# Reading a nanobody interface with a Photorhabdus protein

The target is an immunity protein 30 domain-containing protein from Photorhabdus, possibly just one domain of it. Its mostly helical site combines aspartates, hydrophobic side chains, a lysine and an arginine.

Target sequence: MNLIEDLKKSSSMDSPESIRIFSNTLRKMAESKDKKYLPIILNYLDDESEYTDMMKEIMGMAESFEAIDYVSTIIGFNEVLQKKALDWLDIIHYRITNSEKHIDI

Starting nanobody: QVQLQESGGGLVQAGGSLRLSCAVSGSISNILRLGWYRQAPGKQREFVASIRPDGETYYRDSVKGRFTISRDNAKNTVYLQMNSLKPEDTAVYYCNARRIDVSRGGDLDIYWGQGTQVTVSS

Here is the predicted structure of the unmutated complex.
Amino acid sequence: MNLIEDLKKSSSMDSPESIRIFSNTLRKMAESKDKKYLPIILNYLDDESEYTDMMKEIMGMAESFEAIDYVSTIIGFNEVLQKKALDWLDIIHYRITNSEKHIDI
Amino acid sequence: QVQLQESGGGLVQAGGSLRLSCAVSGSISNILRLGWYRQAPGKQREFVASIRPDGETYYRDSVKGRFTISRDNAKNTVYLQMNSLKPEDTAVYYCNARRIDVSRGGDLDIYWGQGTQVTVSS
Repeated sequence: MNLIEDLKKSSSMDSPESIRIFSNTLRKMAESKDKKYLPIILNYLDDESEYTDMMKEIMGMAESFEAIDYVSTIIGFNEVLQKKALDWLDIIHYRITNSEKHIDI
Repeated sequence: QVQLQESGGGLVQAGGSLRLSCAVSGSISNILRLGWYRQAPGKQREFVASIRPDGETYYRDSVKGRFTISRDNAKNTVYLQMNSLKPEDTAVYYCNARRIDVSRGGDLDIYWGQGTQVTVSS
């Protein structure tokens, strides 16, 4: 089973089944606590996606990683997110600056 | 809650101009961007233009150079100036707002107006 491939195959979210697979795959990636998945899951943030509940889930799953891994990944991925997910990046920055867990990192 | 009310639509001949207005009211703090979308009959809603609080603007390629989005912060109103109109611009135009809901820890709220019809005759 390849979680990265499963996430990619279900990313169209064009059926209830693909939505369920995408959400379950995100959860498995977050549960692994392997930081290699952080930029992968963040790469699916998209300002024009109609699936806003899923966008919130992506953000929440990323926030569940170790604080240093999460914040450093946002810093390194900032330019990518500015191009396609600026609304979500603004929300991420707001949540980091208002979180005692993340603010001093 | 944010409320959006469009006005300024109508019938215009090709090559003509219209100016759409969207009055923004309610809980207007923490707006991420304001914008316009449109939907022709039988087609999916599509992005037209947006403006962010710092004044930065974005446009669909097919309207660049013909449409201008602007805002008047004192009146809480966003405008879409549409010049050189073409029959393919015919659609219902919707005002859109995206807002951070700080009361829910930084959640995204999306709001739509009820739309205003723009019809461009050849």

All structures and outcomes here are computed predictions, plausible but untested by experiment. Numbering is sequential along each chain, rather than by antibody convention. Each variant mutates the best nanobody so far, called the baseline, and only an improvement replaces it.

## Variant 1

Binder Val102 rests against target Tyr94, while Gly106, also in CDR3, grazes target Ile91, Tyr94 and Arg95. What happens with proline in place of Val102 and leucine in place of Gly106?

Prediction: The variant scores about level with the baseline. The nanobody shifts, and Leu106 meets target Lys56, Met59, Ile91 and Arg95, while Pro102 scarcely reaches Tyr94. Gains and losses may cancel.

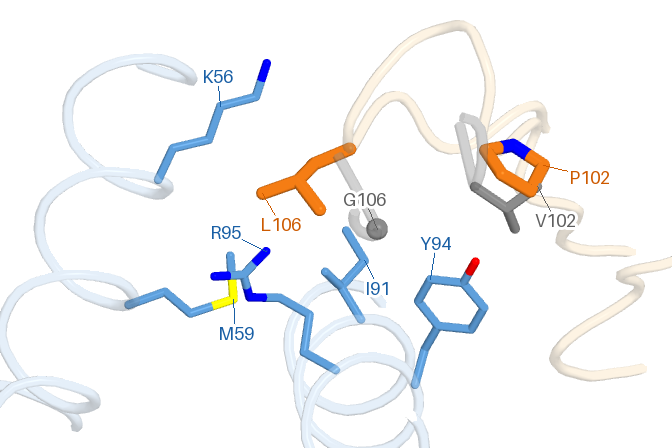
Leu106 and Pro102 near target Lys56, Met59, Ile91, Tyr94 and Arg95, with old side chains gray, new ones orange and target residues blue. Dashes in these pictures mark polar contacts in a single prediction; the discussion ignores those that don't recur across predictions.

## Variant 2

In CDR3, Arg98 pairs with target Asp87 and hydrogen-bonds to the Asp47 backbone, while binder Leu108 lies against target Trp88 and Ile91. What about threonine in place of Arg98 and valine in place of Leu108?

Prediction: The pair is predicted to be harmless but is not kept. Thr98 loses both polar links, while Val108 retains its partners and adds packing and a backbone hydrogen bond to target Lys56. These and new framework contacts may compensate.

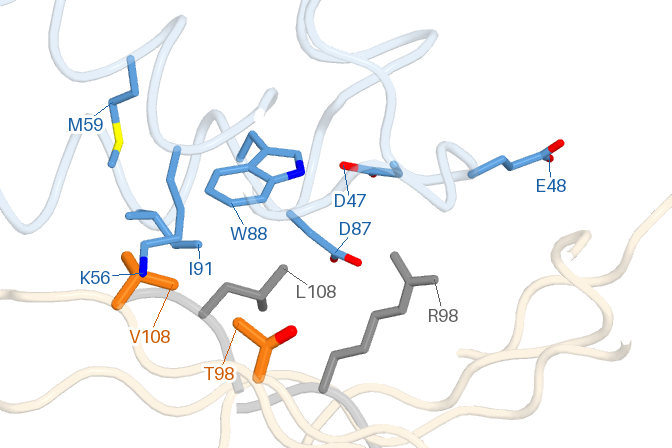
Thr98 and Val108 with target Asp47, Lys56, Asp87, Trp88 and Ile91.

## Variant 3

Arg33 in CDR1 forms salt bridges with target Glu48 and Asp87, and Gly105 in CDR3 brushes target Tyr94 and Arg95. How do tyrosine in place of Arg33 and aspartate in place of Gly105 fare?

Prediction: The variant scores far below the baseline and cannot be placed reliably. Losing positive charge beside acidic residues is a plausible cause, though either mutation could be responsible.

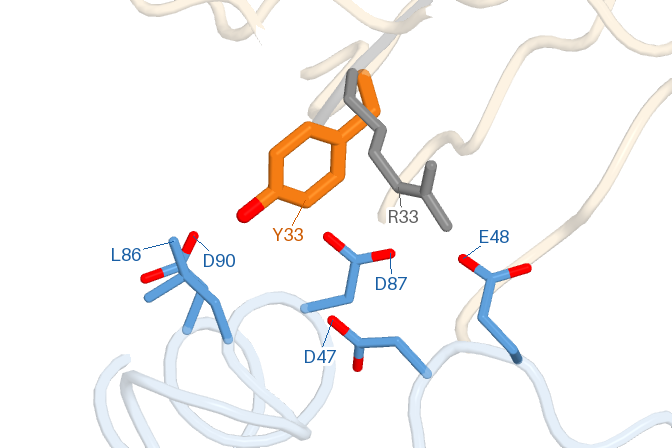
Tyr33, overlaid on the earlier pose, near target Asp47, Glu48, Asp87 and Asp90.

## Variant 4

Asp109 in CDR3 has no lasting contact with the target. What does alanine in place of Asp109 do?

Prediction: This design is superior by the score and becomes the baseline. Ala109 has no steady partner either, so its contacts do not explain the gain. Removing a negative charge might suit the acidic target.

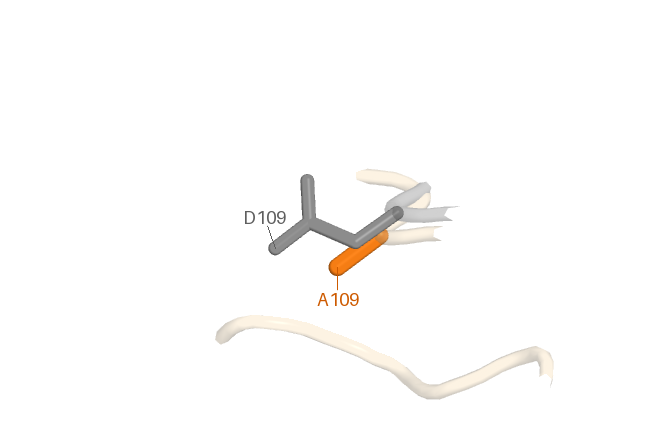
Alanine in place of Asp109, with no target residue close enough to draw.

## Variant 5

Neither Asp54 in CDR2 nor Arg99 in CDR3 touches the target consistently. What follows from glycine in place of Asp54 and lysine in place of Arg99?

Prediction: The score is essentially unchanged, and the baseline stands. Neither new residue engages the target, which may be why.

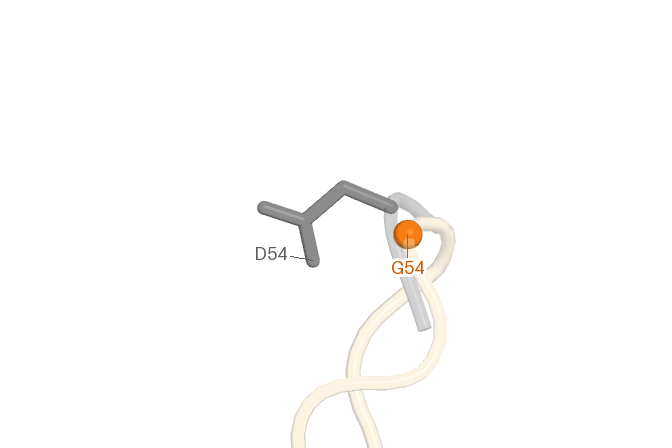
Glycine in place of Asp54, with no target residue in range.

## Variant 6

The backbone of binder Gly106 now hydrogen-bonds to target Arg95, and Ile110 in CDR3 skims target Thr52. What about tyrosine in place of Gly106 and lysine in place of Ile110?

Prediction: The result is far inferior by the score. Tyr106 lies against target Tyr94 and Arg95, and Lys110 pairs with target Asp87. However, the pose moves: binder Arg33 loses its bridge to Asp87, and binder Leu32 leaves target Asp87 and Ile91. The new contacts seem to displace more valuable ones.

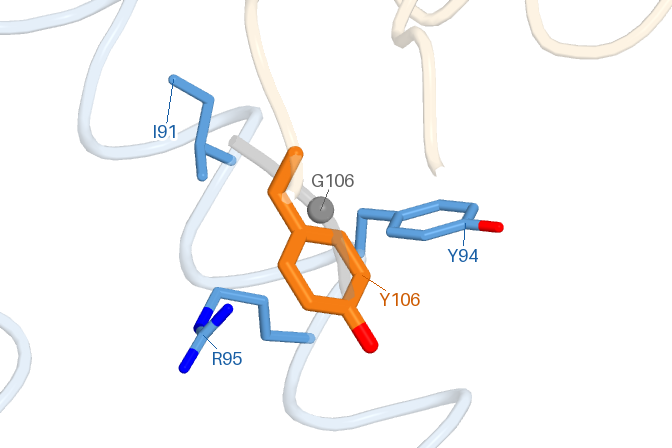
Tyrosine in place of Gly106, beside target Ile91, Tyr94 and Arg95.

## Variant 7

Arg52 in CDR2 touches target Leu86 and forms salt bridges with Asp87 and Asp90. Binder Gly105 now hydrogen-bonds through its backbone to target Arg95. How do histidine in place of Arg52 and lysine in place of Gly105 compare?

Prediction: They are predicted to be very harmful, leaving no dependable pose. Histidine, shorter and mostly neutral, probably cannot hold both aspartates, though the lysine may also contribute.

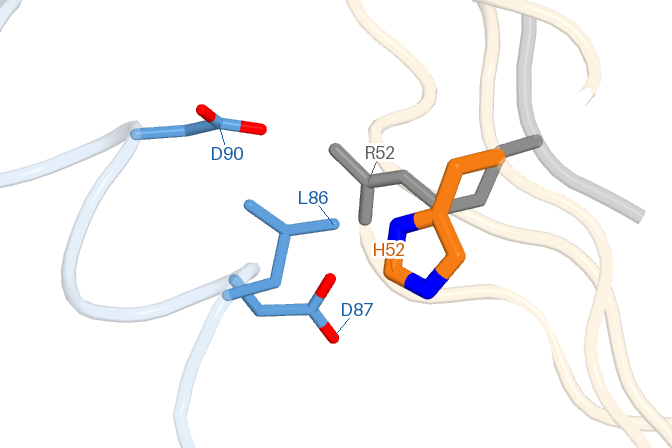
Histidine in place of Arg52, near target Leu86, Asp87 and Asp90.

## Variant 8

Two CDR3 residues form salt bridges: Arg98 with target Asp87, and Asp107 with target Lys56. What happens with alanine in place of Arg98 and serine in place of Asp107?

Prediction: The design falls far below the baseline, its placement uncertain. Variant 2 tolerates losing the Arg98 bridge, so the cause may be these particular small side chains, or losing both bridges together.

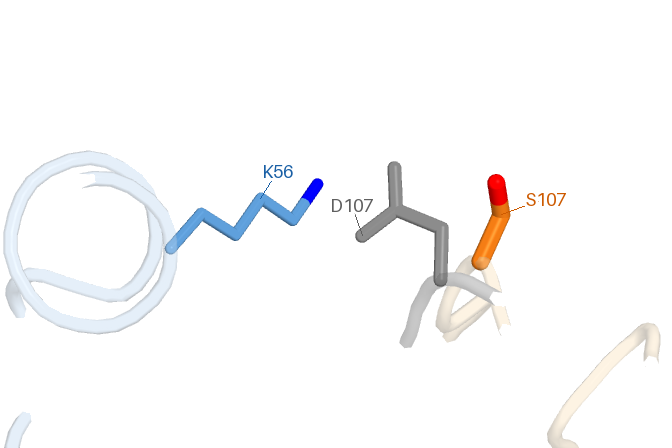
Serine in place of Asp107, overlaid on the earlier pose beside target Lys56.

## Variant 9

Binder Arg98 still pairs with target Asp87, while Arg104 in CDR3 sits near the similarly charged target Lys56. What about lysine in place of Arg98 and tyrosine in place of Arg104?

Prediction: The variant scores above the baseline, and both mutations carry forward. Tyr104 makes a backbone hydrogen bond to target Arg95, while Lys98 only grazes target Asp47 and Asp87. Relief of charge repulsion may help, but neither mutation is tested alone.

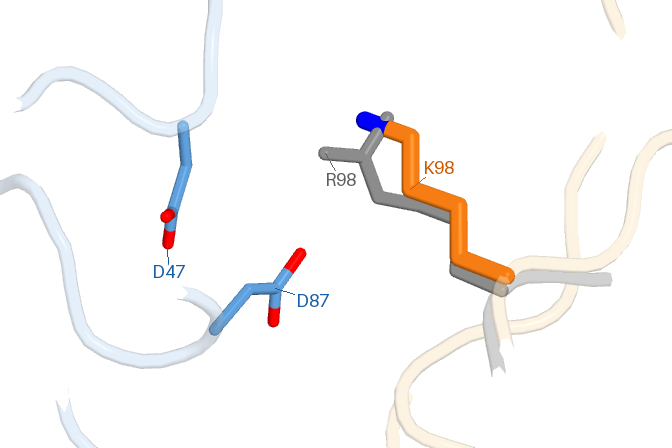
Lysine in place of Arg98, near target Asp47 and Asp87.

## Variant 10

Binder Arg52 retains its contacts with target Leu86, Asp87 and Asp90. How does tyrosine in place of Arg52 fare?

Prediction: This single mutation is far inferior by the score, and no reliable pose emerges. Taken with the histidine result, it suggests that the aspartates need a long, positive partner here.

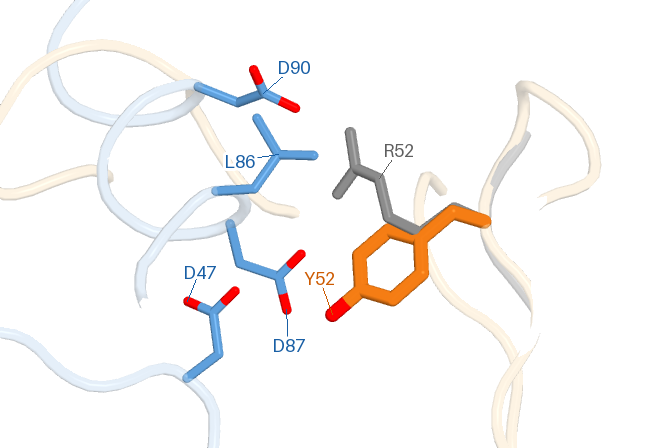
Tyr52, overlaid on the earlier pose, with target Asp47, Leu86, Asp87 and Asp90.

## Variant 11

Binder Arg99 lacks a steady partner, and Asp107 forms a salt bridge with target Lys56. What follows from lysine in place of Arg99 and asparagine in place of Asp107?

Prediction: The pair is predicted to be helpful and joins the baseline. Asn107 rests against target Lys56, which gains a hydrogen bond from the backbone of binder Leu108. Lys99 remains unengaged. Asparagine, neutral but shaped like aspartate, may let the loop settle better, though its effect is not isolated.

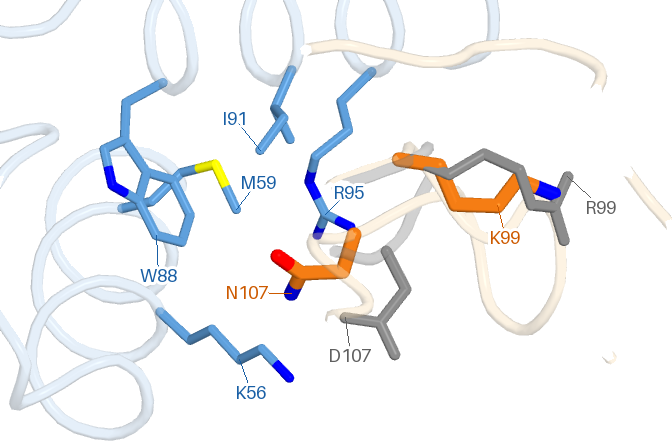
Asn107 and Lys99, shown with target Lys56, Met59, Trp88, Ile91 and Arg95.

## Variant 12

Binder Gly105 lightly touches target Tyr94 and Arg95, and the Gly106 backbone bonds to that arginine. What about valine in place of Gly105 and leucine in place of Gly106?

Prediction: The design scores far below the baseline, without a settled pose. Leu106 is tolerated in variant 1, so the trouble may be branched Val105 or the loss of both flexible glycines.

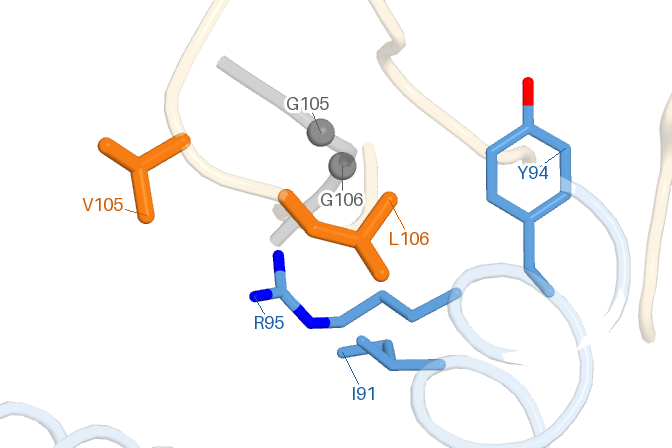
Val105 and Leu106 near target Ile91, Tyr94 and Arg95.

## Variant 13

Leu32 in CDR1 contacts target Asp87, Asp90 and Ile91, while Ile100 in CDR3 contacts target Ile91 and Tyr94. How do isoleucine in place of Leu32 and tyrosine in place of Ile100 compare?

Prediction: Together they are predicted to be very harmful, and the pose is unresolved. Altered branching, added bulk or both may spoil the fit around target Ile91.

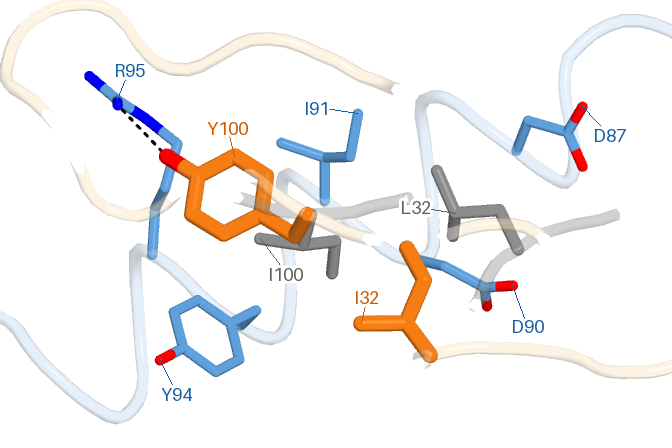
Ile32 and Tyr100 with target Asp87, Asp90, Ile91 and Tyr94.

## Variant 14

Binder Asn107 touches target Lys56. Its neighbor Leu108 bonds to that lysine through the backbone and nestles against target Thr52, Trp88 and Ile91. What happens with tyrosine in place of Asn107 and tryptophan in place of Leu108?

Prediction: Far inferior by the score, this variant has no trustworthy placement. Two large rings may exceed the available room.

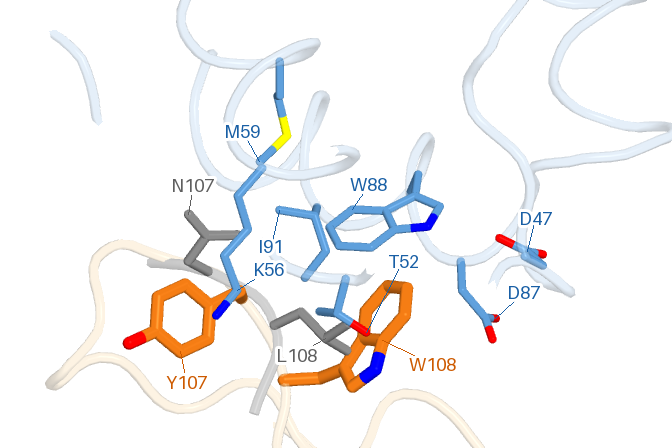
Tyr107 and Trp108 near target Thr52, Lys56, Trp88 and Ile91.

## Variant 15

Binder Gly106 still bonds to target Arg95, and Leu108 still meets target Thr52, Lys56, Trp88 and Ile91. What about glutamate in place of Gly106 and phenylalanine in place of Leu108?

Prediction: The pair scores far below the baseline and yields no convincing pose. Position 108 may prefer aliphatic side chains to rings, although losing the glycine could also matter.

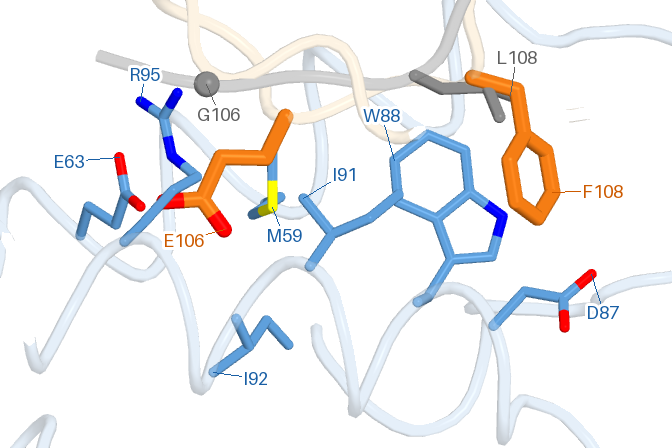
Glu106 and Phe108, overlaid on the earlier pose, with target Met59, Glu63, Trp88, Ile91 and Arg95.

## Variant 16

Binder Gly105 grazes target Tyr94 and Arg95, and Ile110 just reaches target Thr52. How do glutamine in place of Gly105 and leucine in place of Ile110 fare?

Prediction: The variant is inferior by the score and is dropped. Gln105 makes a backbone hydrogen bond to target Arg95, Leu110 settles against target Thr52, and binder Lys98 pairs with target Asp87. These added contacts do not explain the decline.

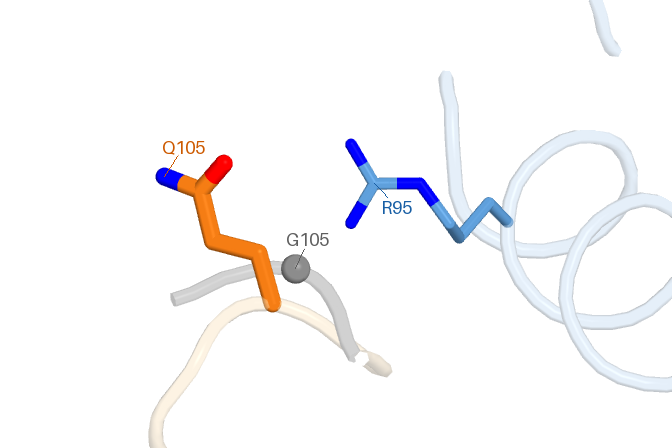
Glutamine in place of Gly105, beside target Arg95.

## What this target wants

The best design is variant 11, carrying Lys98, Lys99, Tyr104, Asn107 and Ala109. It scores far above the start, with a confidently predicted interface.

Final nanobody: QVQLQESGGGLVQAGGSLRLSCAVSGSISNILRLGWYRQAPGKQREFVASIRPDGETYYRDSVKGRFTISRDNAKNTVYLQMNSLKPEDTAVYYCNAKKIDVSYGGNLAIYWGQGTQVTVSS

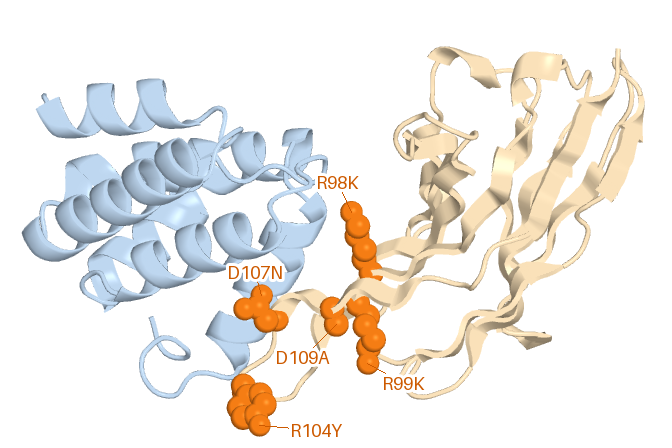
The final complex, with the target pale blue, the binder pale orange and mutated side chains as orange spheres.

The predictions favor arginines at binder positions 33 and 52, facing the target's Asp47, Asp87 and Asp90, with the clearest evidence at 52. They favor aliphatic packing from binder Leu32, Ile100 and Val102 around target Ile91 and Tyr94, and from binder Leu108 against target Thr52, Trp88 and Ile91. The target's Lys56 and Arg95 appear well served by neutral CDR3 residues and backbone hydrogen bonds.

Mostly on evidence from paired mutations, the predictions discourage aromatic rings at binder positions 33, 52, 100 and 108, and any tested replacement of Gly105. Glycine also looks safest at 106. Extra contacts alone do not ensure better predicted binding, particularly when they displace the contacts around target Asp87.